A helical minibinder against a yeast aprataxin

A protein surface that mixes carboxylates with exposed nonpolar side chains poses a double problem: a partner must compensate the charged groups for the water they lose while fitting closely against their oily neighbours. The site studied here was such a surface, on the aprataxin C2HE/C2H2/C2HC zinc finger domain-containing protein of Saccharomycetaceae, and the partner was a 74-residue minibinder. All structures and effects on binding were computed, and none was measured at the bench.

Target sequence: MSWKFALEPYIKNPGGFESDEVIFYDDKVVIIRDKFAKSVCHLLVLIRDPQLTRQHPTTALTLKVQNDLDQYIDRAQDYAYKDFTSRYKPLKLDPFFGSDDEFNDKYSFIDSFIQVGVHSVPSMANLHIHVMTKDLNSDRLKNKKHYNSFTTDFFVNWDKLPLDQVPDPKATEEQYLKNHDLICQYCSQNFSNKFAKLRQHLTQEFDQHFRAV

Starting binder: SQFERLEIDDKADYNVEELEEILREIAELIARYEDKLRSSNSSRERYKAARYARRAQRLYERYMRRFRAAKARQ

Predicted starting complex, target first:
Amino acid sequence: MSWKFALEPYIKNPGGFESDEVIFYDDKVVIIRDKFAKSVCHLLVLIRDPQLTRQHPTTALTLKVQNDLDQYIDRAQDYAYKDFTSRYKPLKLDPFFGSDDEFNDKYSFIDSFIQVGVHSVPSMANLHIHVMTKDLNSDRLKNKKHYNSFTTDFFVNWDKLPLDQVPDPKATEEQYLKNHDLICQYCSQNFSNKFAKLRQHLTQEFDQHFRAV
Amino acid sequence: SQFERLEIDDKADYNVEELEEILREIAELIARYEDKLRSSNSSRERYKAARYARRAQRLYERYMRRFRAAKARQ
């Protein structure tokens, strides 16, 4: 089976997976933990509809489709909130939170620290929506392209969908993955192309901002 | 949701007068969500209202573009 279709088994037979891989499914949607999670909690919301699963996410996620998916996005956000806050307490609030109360309030946390969106140029064919904590604290974050794919406009936020047209793949990858400098989300320091230094820095920022419970 | 109450078909070929009415309906929807955002004591309600206000604003932009195109053909 081609790597491009690695998500297909989840859509076809979600009941065949363990609960730590498939956290929810019904006849419309499957929610999974990303096998290569790029943050503390990184979920994928998969559409089962055969007419939509092979379409480009930036145009297929019409306002009507988004309305139909709201309940599933809400479920994924609720899971990510509970998963993160069961494991971590805040030490330093900036830049994501104005107070401890914002960390502890589910919807304030979601608004500040969970991102929902799609890649402009997805690597896997089946339509998948990312719901993930913004920490980017993961051993699976291995290169500049990974980081930039979640921290630049390569990541199309849910609120910006749909786009008028599918982005040009080559131009988009050049602009956002290759040629965009690495900018730390915590402190805005520019790491240019030095991913190894950014990676070490992200670990330091995470440890300064959060304590394990 | 309040979006489900809008009887809009993205594939329909609406005339200028129909597009004006659609734009008025969307503008009313935006106003209702913005009112909820300003008046709500609940973080859940504020979050939902913000989501739907932004979505309605996106819908308004799309139909304004169609309106301008239809107007230009008159």

At the start, the binder's second helix laid basic side chains against target aspartates D70, D74, D159 and D164, while binder Y47 and L59 met target Y107 and L63, respectively. Each round mutated the incumbent, the best design so far, and was judged against it.

Round 1, R51V/R58K, made predicted binding much weaker. Binder R51 had formed salt bridges with target D70 and D74, and R58 had hydrogen-bonded to the target backbone at K160 and P162. Valine cannot pair with a carboxylate, and lysine offers fewer hydrogen-bond donors than arginine. Either loss could have mattered, but the variant could not be placed reliably on the target.

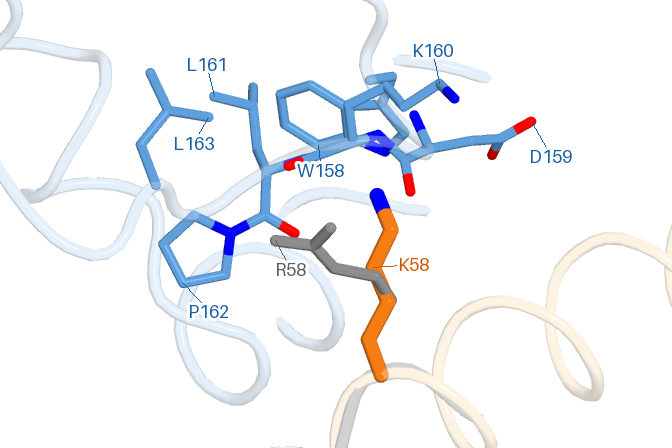
R58K, with the variant laid onto the earlier pose near target K160 and P162; the old side chain is gray, the new one orange and target residues blue. Dashes in these pictures mark polar contacts in a single prediction; some don't hold up in repeat predictions, and the text doesn't count them.

In round 2, R55A lowered predicted affinity sharply. This helix arginine had rested against target L63 and Q66, hydrogen-bonded to N67 and paired with D70. Alanine made no lasting contact, and binder R51 stopped packing against D70. The long side chain apparently tied the polar and nonpolar parts of this patch together.

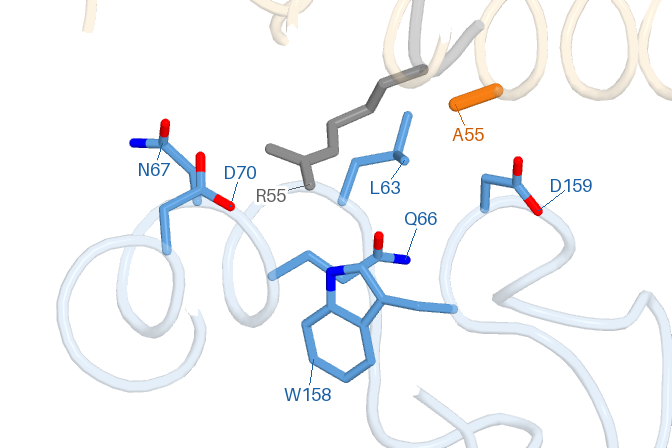
R55A among target L63, Q66, N67 and D70.

Round 3 introduced K48Y, and predicted binding was stronger. The lysine's salt bridge to target D74 gave way to a hydrogen bond, while the new ring lay against both D74 and Y107. Keeping a polar link while covering more surface probably outweighed losses elsewhere, between binder Y47 and target D111 and between binder R62 and target D164. This variant became the incumbent.

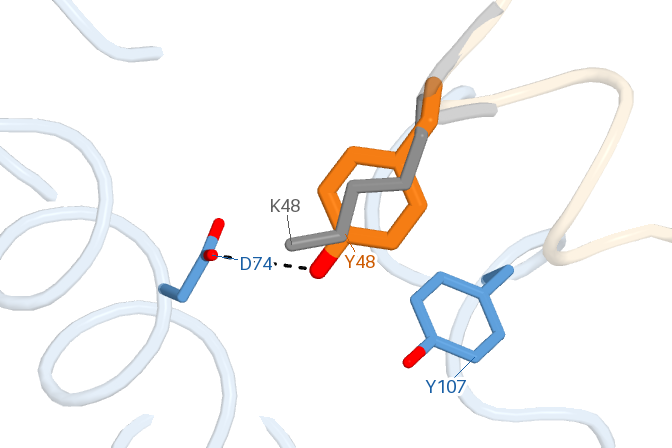
K48Y beside target D74 and Y107.

With R44E in round 4, predicted affinity was essentially unchanged. Near the start of the second helix, glutamate packed against target Y107 and hydrogen-bonded to it, as arginine had. The sign of the charge seemed to matter little here, and the incumbent stayed.

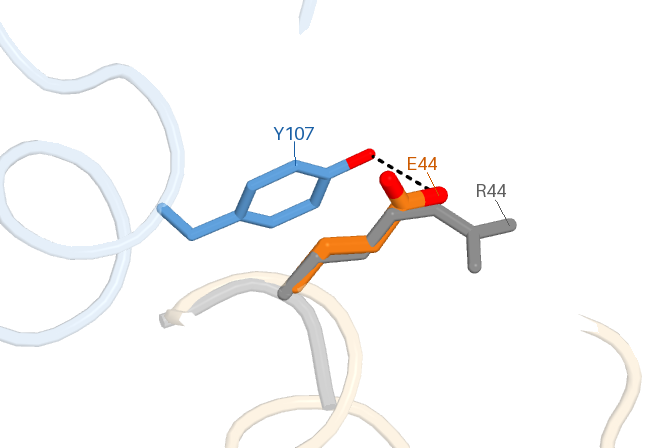
R44E beside target Y107.

E4S/R55V, in round 5, weakened predicted binding. Binder loop position 4 had no persistent contact before or after. Valine at 55 touched target L63 and D159 but could not replace the polar links to N67 and D70, and the binder shifted on the target. Those lost links were the likelier cause, although neither mutation was tested alone.

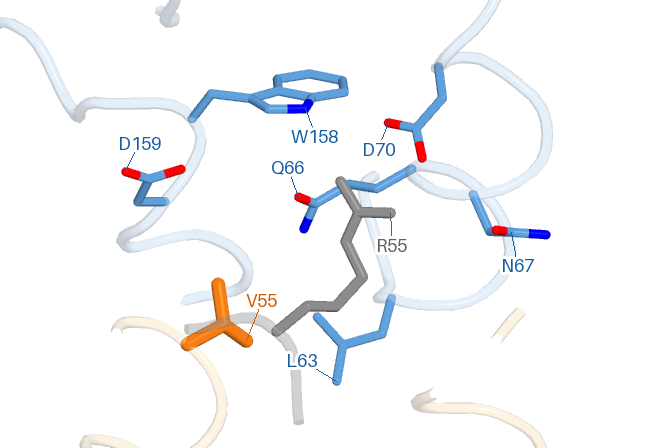
R55V among target L63, N67, D70 and D159.

Round 6 tried R54L, which left predicted binding about the same. Leucine still lay against target D159 but gave up the arginine's salt bridge to it, suggesting that this ion pair added little in that design. The mutation was not carried forward.

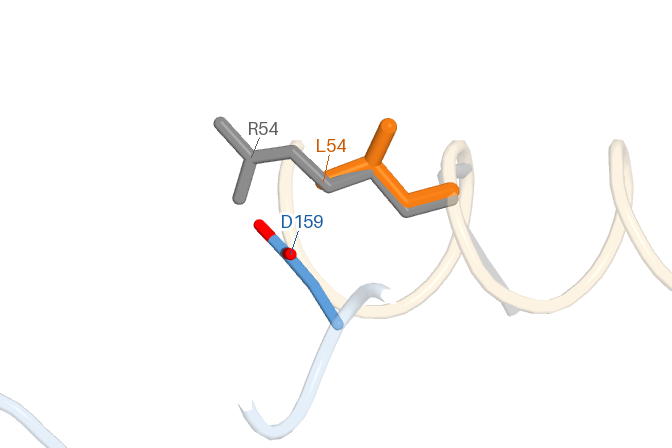
R54L beside target D159.

Round 7 brought R51P and a far lower predicted affinity. No dependable complex emerged. Proline removed the charge that had engaged target D70 and D74 and, lacking a backbone NH, may also have disrupted the helix. The result echoed round 1 without separating lost charge from damaged structure.

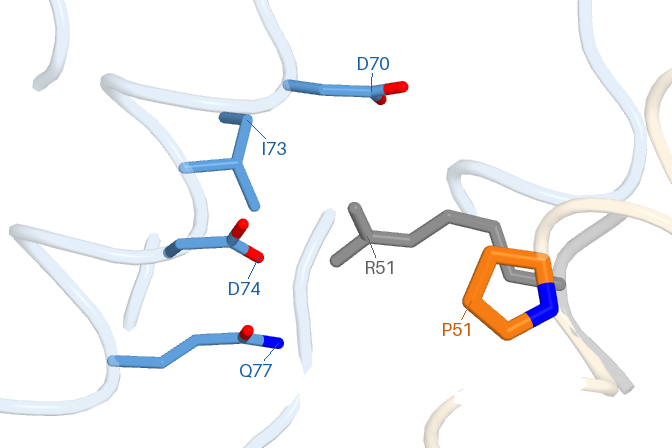
R51P, with the variant laid onto the earlier pose near target D70, D74 and Q77.

In round 8, R44E/R58F raised predicted affinity. E44 preserved the contacts with target Y107. Binder R58, which in the incumbent lay against target L63, became a ring resting on D159 and K160. The binder's N-terminal loop also gained contacts, F3 and I8 with target L63 and D10 with T62, although R51 and R55 lost some packing. Since R44E alone had been neutral, the phenylalanine probably supplied the gain, perhaps by presenting a broad face to the target loop. Both mutations entered the incumbent.

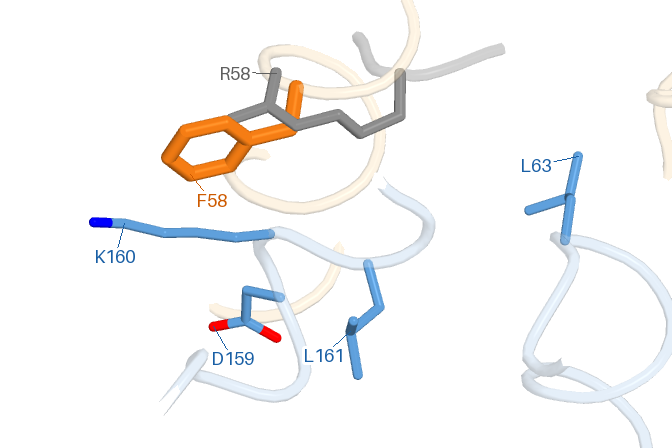
R58F near target L63, D159 and K160.

Round 9 repeated R55A on this new incumbent, and predicted binding hardly moved. The arginine's contacts with target L63, N67 and D70 vanished, and alanine touched D159. However, binder loop residue R5 now met L63, Q66 and N67, plausibly filling the vacancy that had been so costly in round 2. The price of a mutation thus depended on the rest of the binder. The incumbent kept R55.

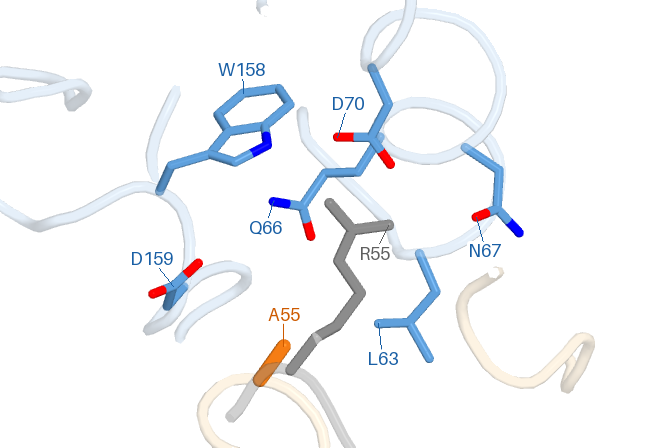
R55A among target L63, N67, D70 and D159.

R54K gave weaker predicted binding in round 10. Lysine retained both the packing and the salt bridge with target D159, so local contacts did not explain the decline. It may have arisen farther away, where binder F3, I8 and D10 lost their packing around target T62 and L63.

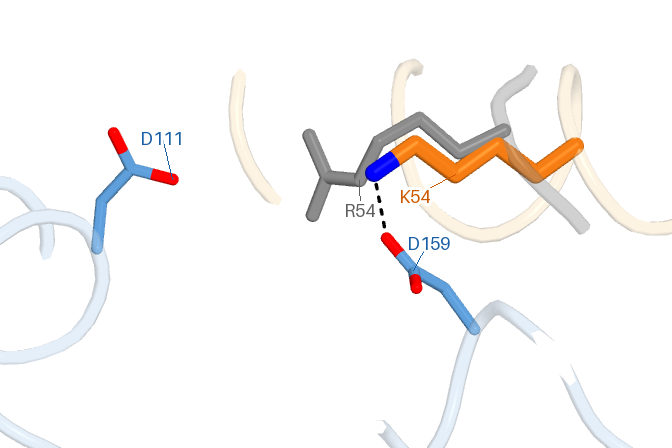
R54K near target D111 and D159.

In round 11, D10P lowered predicted affinity. The binder's loop aspartate had leaned on target T62 and hydrogen-bonded to the backbone of L63. Proline, whose side chain cannot form such a bond, held no stable contact, and binder I8 also left L63. Binder E7 took over the aspartate's contacts, apparently without making up the loss.

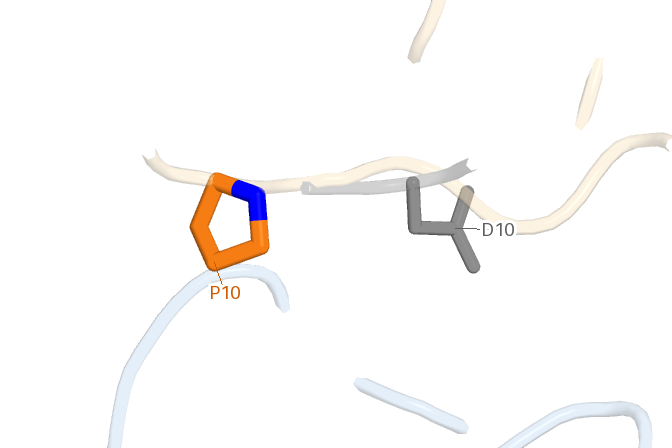
D10P, with the old binder laid onto the new pose and no target residue near enough to draw.

Round 12 combined I8M/R62M, and predicted binding was much weaker. Binder I8 had packed against target L63, while helix residue R62 had lain against P162 and D164 and hydrogen-bonded to the P162 backbone. The methionines only grazed L63 and D164, respectively. Looser packing and the loss of a hydrogen-bond donor were both plausible causes, and their shares could not be separated.

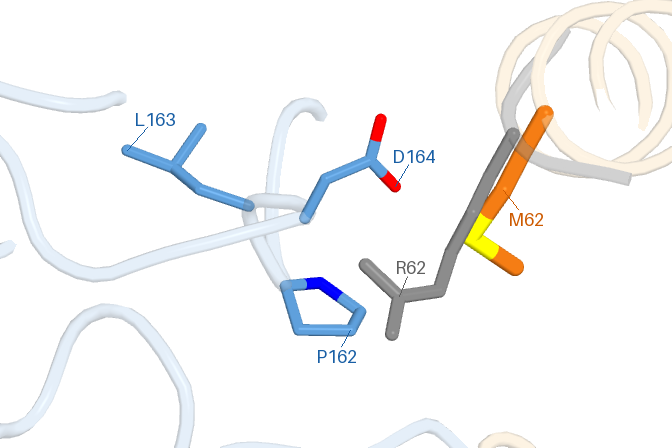
R62M near target P162, L163 and D164.

With I8W/E44W in round 13, predicted affinity fell steeply. W8 met target K64 instead of L63, and W44 stayed against Y107 but lost the hydrogen bond. The binder shifted, and its D10 let go of target T62 and L63. One or both indoles may have been too bulky for the previous arrangement.

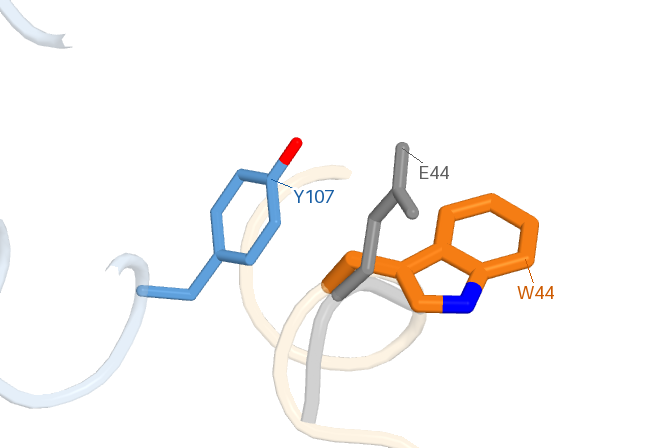
E44W beside target Y107.

Round 14, Y48F/R55N, produced weaker predicted binding. Phenylalanine kept the packing against target D74 and Y107 but lacked the hydroxyl for bonding to D74. Asparagine at 55 turned from target L63, N67 and D70 to the backbone of D159 and L161. Binder R5 picked up L63 and D70, while D10 lost its hold. Either mutation could have been responsible.

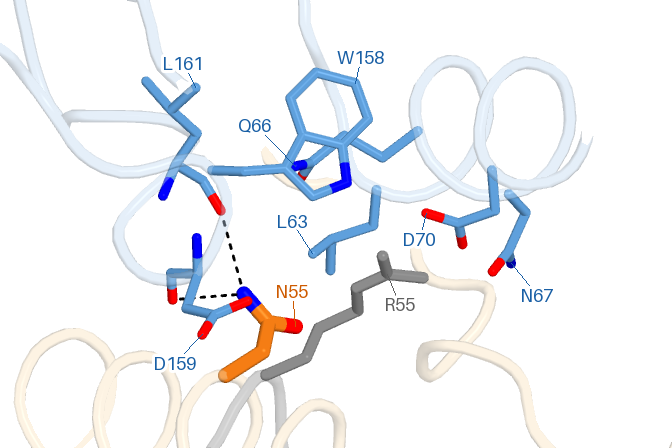
R55N among target L63, N67, D70, D159 and L161.

D10N/Y47K made predicted affinity much lower in round 15. Binder Y47 had hydrogen-bonded to target Q77 and nestled against Y107, I110 and D111, a setting that probably suited a ring better than a flexible cation. The loop also lost the charge of D10. With no trustworthy placement for the variant, the damage could not be assigned to either change.

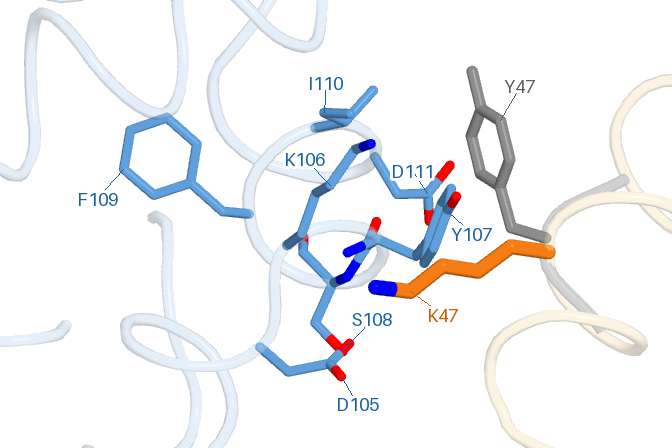
Y47K, with the variant laid onto the earlier pose near target Y107, I110 and D111.

In round 16, L59A strengthened predicted binding. The helix leucine had packed against target L63, which alanine scarcely reached. Binder F3 also left L63, but R5 gained a salt bridge to target D70, along with packing against N67 and a hydrogen bond to its backbone. The smaller side chain may have given the loop room to settle. This variant became the incumbent.

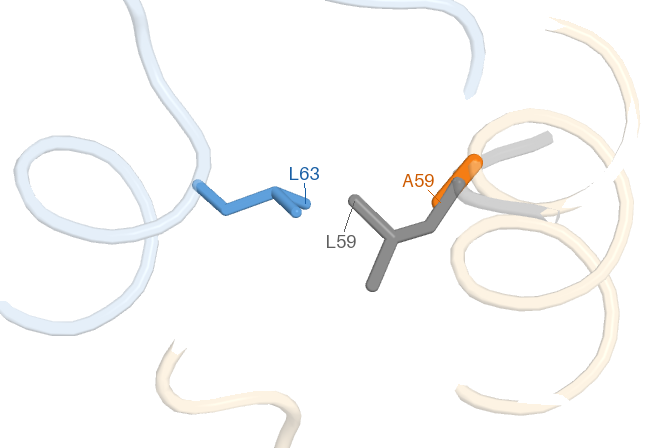
L59A beside target L63.

The best design overall carried R44E/K48Y/R58F/L59A, and its predicted binding was much stronger than that of the start, with a confidently modelled interface.

Final binder: SQFERLEIDDKADYNVEELEEILREIAELIARYEDKLRSSNSSEERYYAARYARRAQFAYERYMRRFRAAKARQ

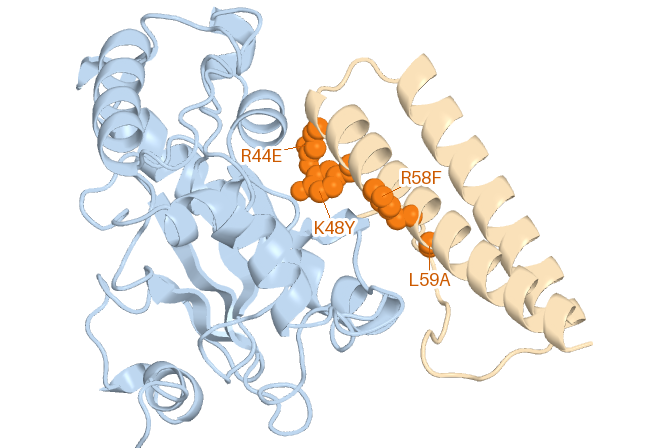
The whole final complex, with the target pale blue, the binder pale orange and side chains that differ from the start as orange spheres.

Against this target, the predictions favored a helix combining arginines with aromatic rings. Binder R51 paired with target D70 and D74, tyrosines at 47 and 48 joined hydrogen bonding to packing around target Y107, F58 covered target K160, and R62 reached the backbone of P162. They also favored a small residue at binder position 59, together with a loop in which R5 engaged target N67 and D70 while I8 and D10 gathered around L63. Arginine was the safest choice at 55, although alanine was tolerated in one background. Position 44 accepted either charge, and leucine was tolerated at 54 in an earlier incumbent.

The predictions disfavored proline at binder positions 10 and 51 and lysine at 54. On the less specific evidence of paired mutations, they also argued against tryptophans at 8 and 44, methionines at 8 and 62, and replacing the tyrosine at 47 or 48.